Designing an antibody against the FKBP-type domain of Coxiella burnetii trigger factor

An arginine stands out in this site on the FKBP-type PPIase domain of Coxiella burnetii trigger factor. It sits in a loop, offering charge through its side chain and hydrogen bonding through its backbone, beside a hydrophobic patch rich in phenylalanine. Here we compare variants of an antibody Fv directed at that surface. All structures and outcomes are a model's predictions, plausible but untested by experiment.

The target sequence: DDRVIIDFEGTLDGKPFERGSAKDFQLELGSKRMIAGFEEGIEGMKPGESKALDITFPADYPSEDLAGKAAVFNITLQKVMAPELP

The starting Fv: VH: EVQLVESGGGLVKPGGSLRLSCAASGFIFVNSDMHWVRQTPEKRLEWVATIKHDGSETYFPDSVKGRFTISRDNAKNSLYLQMNSLRAEDTAVYYCARLDTGRFFPFVNQEDVWGQGTTVTVSS VL: DIVMTQTPLSLSVTPGQPASISCKSSQRLLDSYGLQNLNWYLQKPGQSPQLLIYYAYVRASGVPDRFSGSGSGTDFTLKISRVEAEDVGVYYCMQSFTTSYTFGGGTKVEIK

Here is the predicted structure of the unmutated complex.
Amino acid sequence: DDRVIIDFEGTLDGKPFERGSAKDFQLELGSKRMIAGFEEGIEGMKPGESKALDITFPADYPSEDLAGKAAVFNITLQKVMAPELP
Amino acid sequence: EVQLVESGGGLVKPGGSLRLSCAASGFIFVNSDMHWVRQTPEKRLEWVATIKHDGSETYFPDSVKGRFTISRDNAKNSLYLQMNSLRAEDTAVYYCARLDTGRFFPFVNQEDVWGQGTTVTVSS
Amino acid sequence: DIVMTQTPLSLSVTPGQPASISCKSSQRLLDSYGLQNLNWYLQKPGQSPQLLIYYAYVRASGVPDRFSGSGSGTDFTLKISRVEAEDVGVYYCMQSFTTSYTFGGGTKVEIK
């Protein structure tokens, strides 16, 4: 599975929330470490492309403030890399 | 397979120094904050160092602050602990760990990884 | 530093019986996002610690459902509904509320 480098910013009602954002973040697609819809939404993106993903946090998410909430993640795909584990 | 392998432990006299190494494989090292945790002969666990994924910040408890330095080489997937001015109470098994705390909110799981440990004995 | 106090120091349990371990923190571990920053680890004989529970109640991947965590604020509990031989070891709680992580003193669980 490919590794991507992304920037993302999560917002609730248009307002960024703490720990909802990262820059130069590496993600291995297919790892299933992200909430449902996040990795799927990146598939098919090309380097340099930006996309807004509408994602609802699971109802059982550990953060009570986020559980069940609809968020928008603004994602920029910087690079696509072949899988490489040293 | 996710692995952390420590090395560099040994016997050292009080006041001496040791450098521990940790080789990481099977995960995206450059994304991960990394940690050292030690286990004393009394089986107590003590966190002793954290380094942020990009090396920008380091954290230490007062018991080792000023004596220990943590560093990483992201190109080599390696983590280091430099221990100076060692004392008898620093005797422990030292674990390299990814404690997977402080996660970005789109993550689903916390997945910790611990090495097998390397023994440091500080004795006259 | 946040002090983590575990009780009891040891447990001797008949196989198949429940076990309960308490962890109390010297300050609240609930953050502004509603997360209880309390983890449980098991160290089996001859092994490194392994994560069992995070955020006080969420089971880590691969952890059997006989393990459950509960509690809030400063009082936390790990329960094992039916202790099995493979559950032997030392259990530790840890707080990650601050960057100065601290562990409880450990609870040794044995089969009698």

Antibody residues carry HC (heavy chain) or LC (light chain), and residues without a prefix are the target's. Numbering is sequential along each chain.

The arginine is target R33, which forms salt bridges with HC D100 and HC E111. Between them, CDR-H3 lies across the hydrophobic patch. CDR-H1 meets the target strand around Q26, and the light chain meets the loops around E18 and P62. Each mutant is built on the parent sequence, meaning the best design so far, and compared with it.

1. Is HC F104L a help, a hindrance, or neither? A help, the model predicts. In CDR-H3, the phenylalanine rests against target F8, S21, A22 and F25. Leucine keeps F8 and F25 and trades the others for R19, while HC R103 no longer lies near the like-charged R33. A smaller, uncharged side chain may fit better here. This mutant becomes the parent sequence.

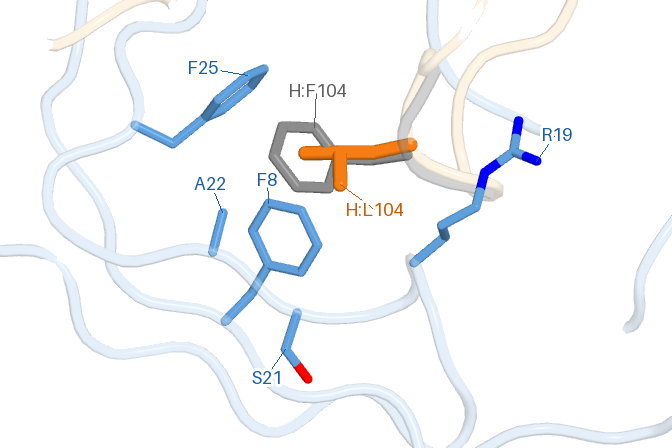
HC F104L beside target F8, R19, S21, A22 and F25, with the old side chain in gray, the new one in orange and target residues in blue. These views use one predicted model apiece and draw its polar contacts as dashes; a bond that most other predictions lack is treated as absent in the text.

2. How would you characterise the effect of HC G102N? Neutral, with predicted binding unaltered. Glycine and asparagine both merely graze target R19, so the added amide seems to find little to do. The parent sequence stays.

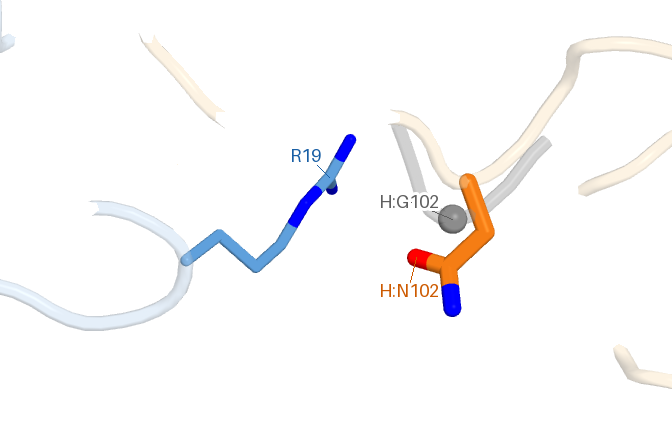
HC G102N near target R19.

3. Would you expect HC P106L to help the antibody engage its target? Yes, it should help. Proline contacts target F8, M34, F38 and F73 and shares a backbone hydrogen bond with I35. Leucine keeps all this and also packs against I35, although HC F107 loses its backbone hydrogen bond to Y61. The longer aliphatic side chain probably fills the hydrophobic patch more fully. The replacement is carried forward.

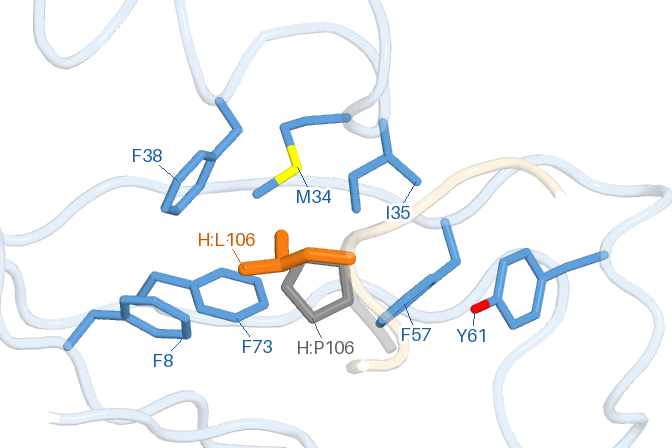
HC P106L among target F8, M34, I35, F38 and F73.

4. After HC V108R, how well does the antibody bind? About as well as before, by prediction. Like valine, arginine lies against target R33, M34 and I35 and holds a backbone hydrogen bond with R33. It adds hydrogen bonds to the backbone of K32 and M34, but these may only offset the cost of ordering a long side chain. Valine stays.

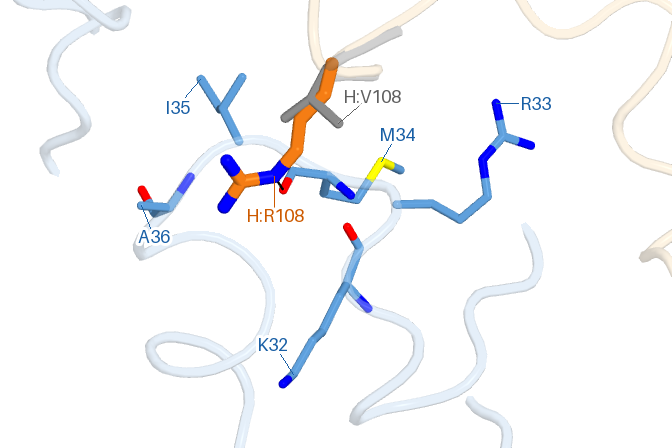
HC V108R alongside target K32, R33, M34 and I35.

5. If we introduce HC N31L/L104D, should we expect improvement? No, expect a steep decline. In the parent sequence, HC N31 of CDR-H1 contacts target F25 and Q26 and hydrogen-bonds to the Q26 backbone, while HC L104 meets R19 and F25. The mutant cannot be placed reliably on the target. Losing that bond or putting a charge beside F25 could be costly, but neither replacement can be singled out. Both are dropped.

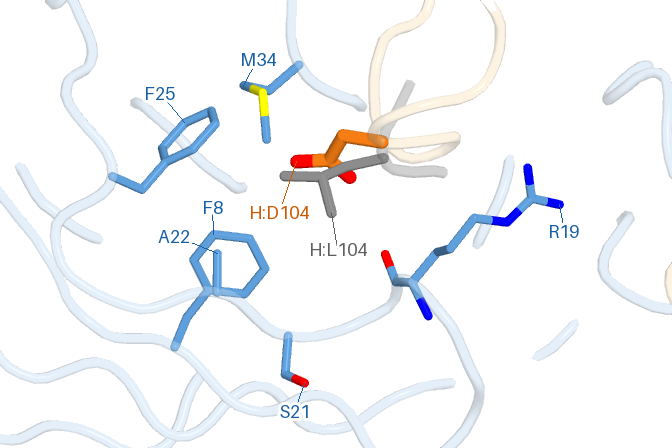
HC L104D with target F8, R19, F25 and M34.

6. If the budget covers only improved binders, does HC L104N qualify? It doesn't, as predicted binding is flat. Asparagine gives up leucine's packing against target R19 and F25, contacts F8 and G20, and hydrogen-bonds to the backbone of R19 and S21. Polar contacts with the loop apparently make up for hydrophobic ones. Leucine remains.

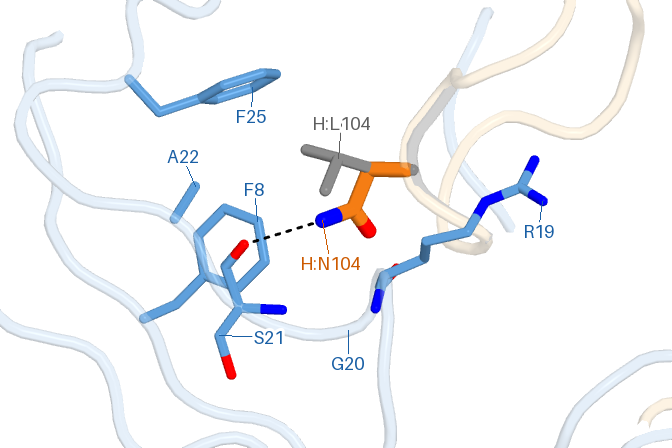
HC L104N beside target F8, R19, G20, S21 and F25.

7. What is the verdict on HC N31T/LC Y57L: help, hindrance or neither? Neither, really, in the model. Threonine still touches target F25 and Q26 but lacks the hydrogen bond to the Q26 backbone. In CDR-L2, leucine loses tyrosine's hydrogen bond to the P62 backbone and makes no lasting contact. These bonds look dispensable, and the parent sequence is unchanged.

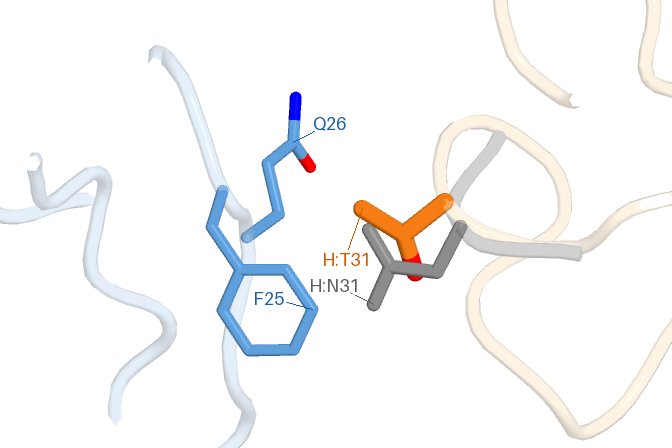
HC N31T next to target F25 and Q26.

8. What effect does LC L35F have? An unfavourable one: predicted binding suffers. This CDR-L1 leucine sits against target P62 and S63, and phenylalanine also reaches Y61 and L66. Other contacts appear at R33 and F17, but HC F105 loses its packing against E18 and LC Y55 its hydrogen bond to R19. The ring may unsettle its neighbours, though the contacts give no clear explanation. Leucine is retained.

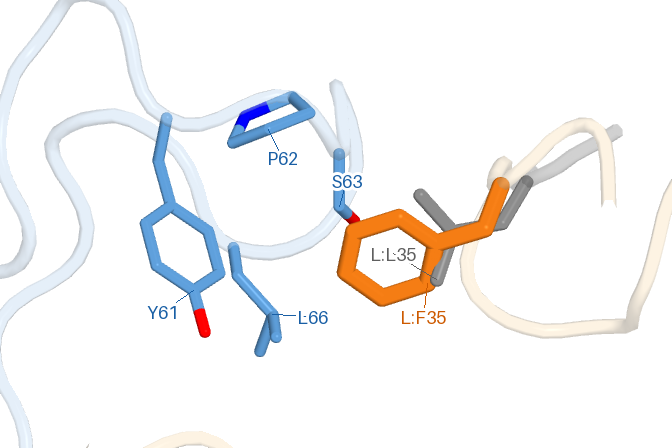
LC L35F with target Y61, P62, S63 and L66.

9. Should HC V108D/LC Y33E help engagement? No, it is expected to hinder it severely. Aspartate keeps the backbone bond with target R33 but loses valine's packing against R33, M34 and I35. In CDR-L1, glutamate loses tyrosine's hydrogen bonds with E18 and S63 and brings a negative charge close to E18. Lost packing and repulsion are both plausible causes, and neither replacement is kept.

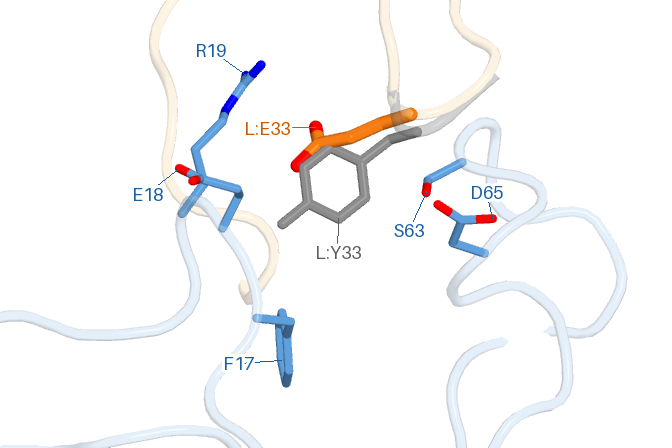
LC Y33E near target F17, E18, R19, S63 and D65.

10. How well does the antibody bind after HC G102N/LC Y57K? Probably better than before, the model suggests. The contacts do not say why: asparagine, like glycine, only brushes target R19, and lysine gives up tyrosine's bond to the P62 backbone without finding a stable partner. HC G102N alone is neutral on an earlier parent sequence, but the lysine is never tested alone, so the credit belongs to the pair. Both are carried forward.

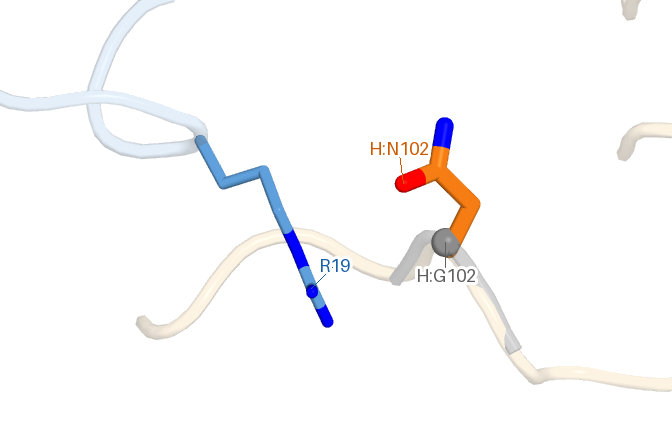
HC G102N shown with target R19.

11. Should we expect an improvement from HC F107T? No, expect no meaningful change. Phenylalanine lies against target F25, R33 and M34, whereas threonine only skims R33, M34 and Y61. The ring seems to contribute less than its contacts suggest. The parent sequence stands.

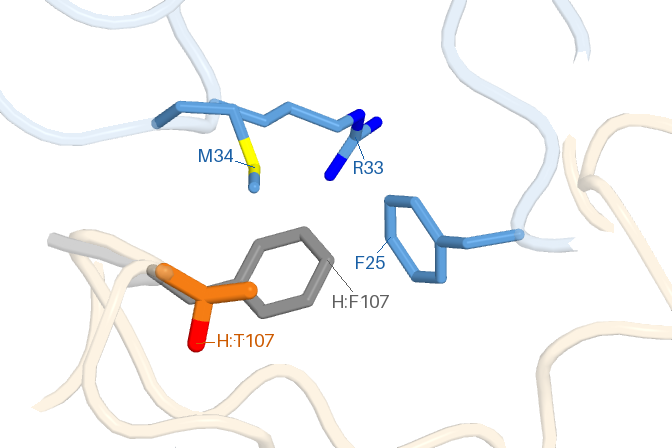
HC F107T beside target F25, R33 and M34.

12. Does HC L104I earn a place on a shortlist of improved binders? It doesn't, since predicted binding goes down. Isoleucine keeps target F25 but swaps R19 for F8, and HC R103 is no longer close to R19. Given that leucine and asparagine fare alike here, shape may matter more than hydrophobicity, with a branch next to the backbone fitting poorly. Leucine stays.

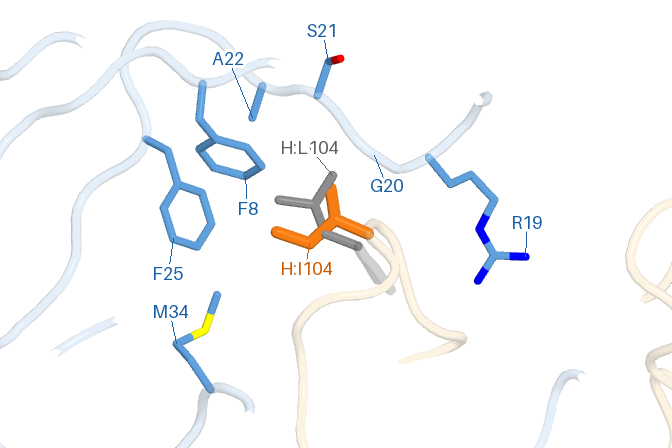
HC L104I among target F8, R19, S21 and F25.

13. Does HC L106I/E111D help, hinder, or do neither? Neither, according to the prediction. Isoleucine keeps target F8, F38 and F73 and the backbone bond with I35, while its packing shifts from I35 to M34. Aspartate preserves the salt bridge with R33. Both replacements conserve the chemistry, which probably explains the tie, and neither is adopted.

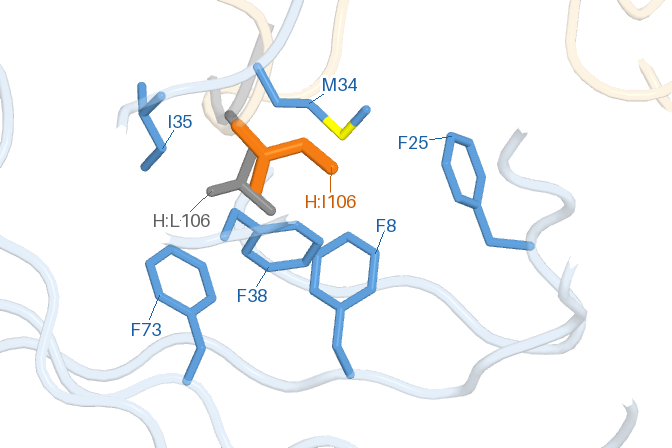
HC L106I with target F8, M34, I35, F38 and F73.

14. How would you describe the effect of HC L106F/LC Y33G? Strongly unfavourable, with modelled binding falling sharply. Phenylalanine adds target F25 and M34 to leucine's contacts, while glycine loses tyrosine's packing and hydrogen bond with E18. Elsewhere, HC F105 loses touch with F57. The larger ring may crowd the patch, the tyrosine may be missed, or both. The pair is set aside.

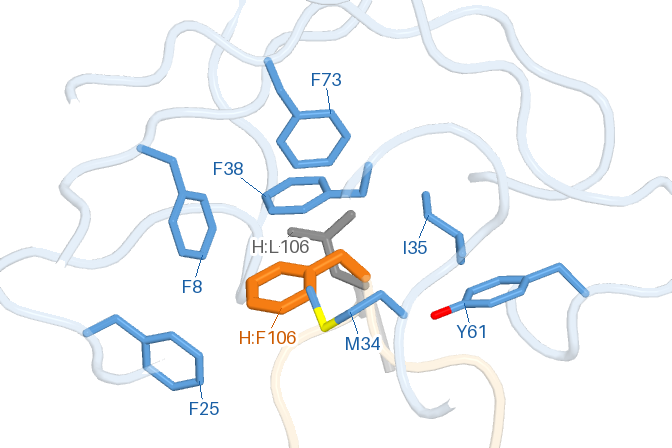
HC L106F among target F8, F25, M34, I35, F38 and F73.

15. Would HC T101E help the antibody engage? No, it is predicted to hinder. Threonine has only a glancing contact with target R19, and glutamate forms no persistent contact, not even a salt bridge to that arginine. The contacts leave the decline unexplained, and threonine remains.

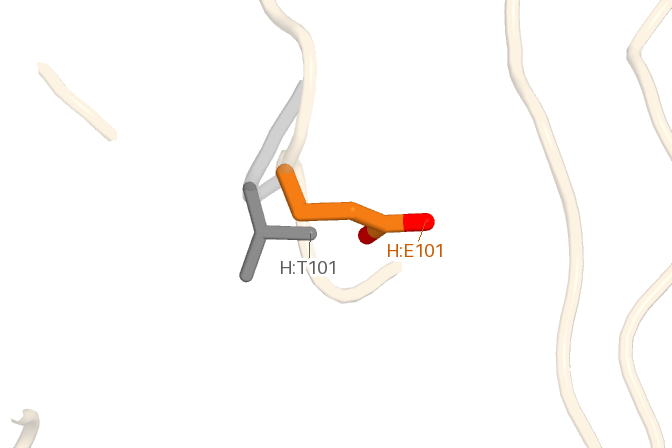
HC T101E, with no target residue close enough to be drawn.

16. With HC F105D in place, how well does the antibody bind? Far less well than before, by prediction. Phenylalanine nestles among target F17, E18, R19, F57, Y61 and L66. Aspartate keeps the backbone hydrogen bonds and gains a salt bridge with R19, but packs only against R19 and L66. The charge pair apparently cannot replace a ring in these aromatic surroundings. Phenylalanine stays.

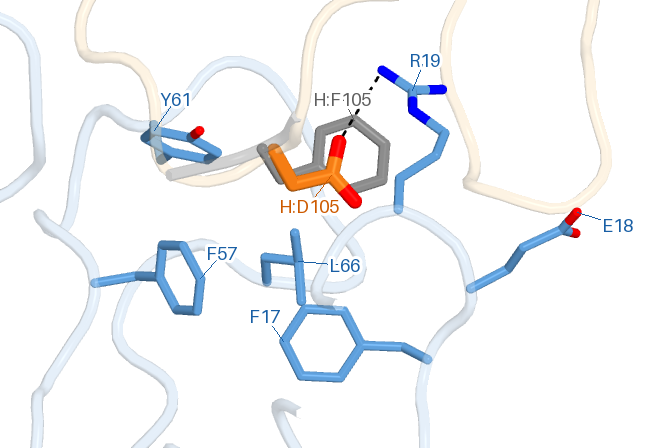
HC F105D with target F17, E18, R19, F57, Y61 and L66.

The best design overall is mutant 10, which carries HC G102N/F104L/P106L and LC Y57K. It is predicted to be far better than the starting Fv, and its interface is modelled with confidence.

Its sequence: VH: EVQLVESGGGLVKPGGSLRLSCAASGFIFVNSDMHWVRQTPEKRLEWVATIKHDGSETYFPDSVKGRFTISRDNAKNSLYLQMNSLRAEDTAVYYCARLDTNRLFLFVNQEDVWGQGTTVTVSS VL: DIVMTQTPLSLSVTPGQPASISCKSSQRLLDSYGLQNLNWYLQKPGQSPQLLIYYAKVRASGVPDRFSGSGSGTDFTLKISRVEAEDVGVYYCMQSFTTSYTFGGGTKVEIK

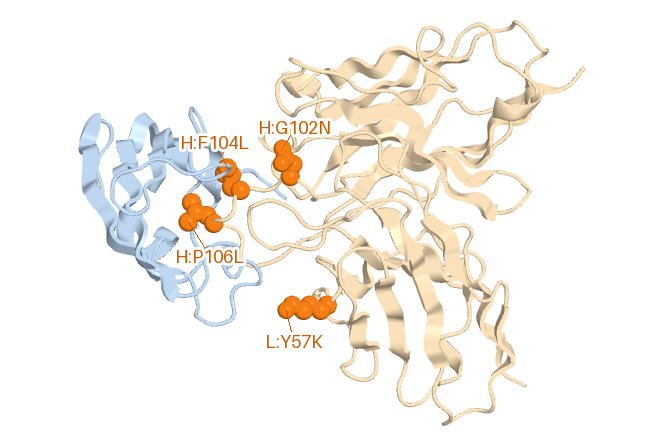
The whole final complex, with the target in pale blue, the antibody in pale orange and the side chains that differ from the start as orange spheres.

What does this target want from a binder? The predictions favour a CDR-H3 that covers the hydrophobic patch while hydrogen-bonding to the backbone of target R19, R33 and I35. That means an aromatic ring at HC 105, a leucine-sized aliphatic side chain at HC 106, and a compact, uncharged one at HC 104, where leucine or asparagine is preferred to phenylalanine or isoleucine. HC 108 accepts valine or arginine, both of which pack along the R33 loop, and acids at HC 100 and HC 111 pair with R33 itself. HC 107 tolerates a much smaller side chain.

In the light chain, the predictions favour leucine at LC 35 and keeping tyrosine at LC 33 against target E18, though the evidence for that tyrosine comes only from paired replacements. They also favour HC N102 together with LC K57, for no evident structural reason. They count against phenylalanine at LC 35 and, above all, against new acidic residues: every mutant that adds one, at HC 101, HC 104, HC 105, HC 108 or LC 33, fares worse, despite the arginines on the target.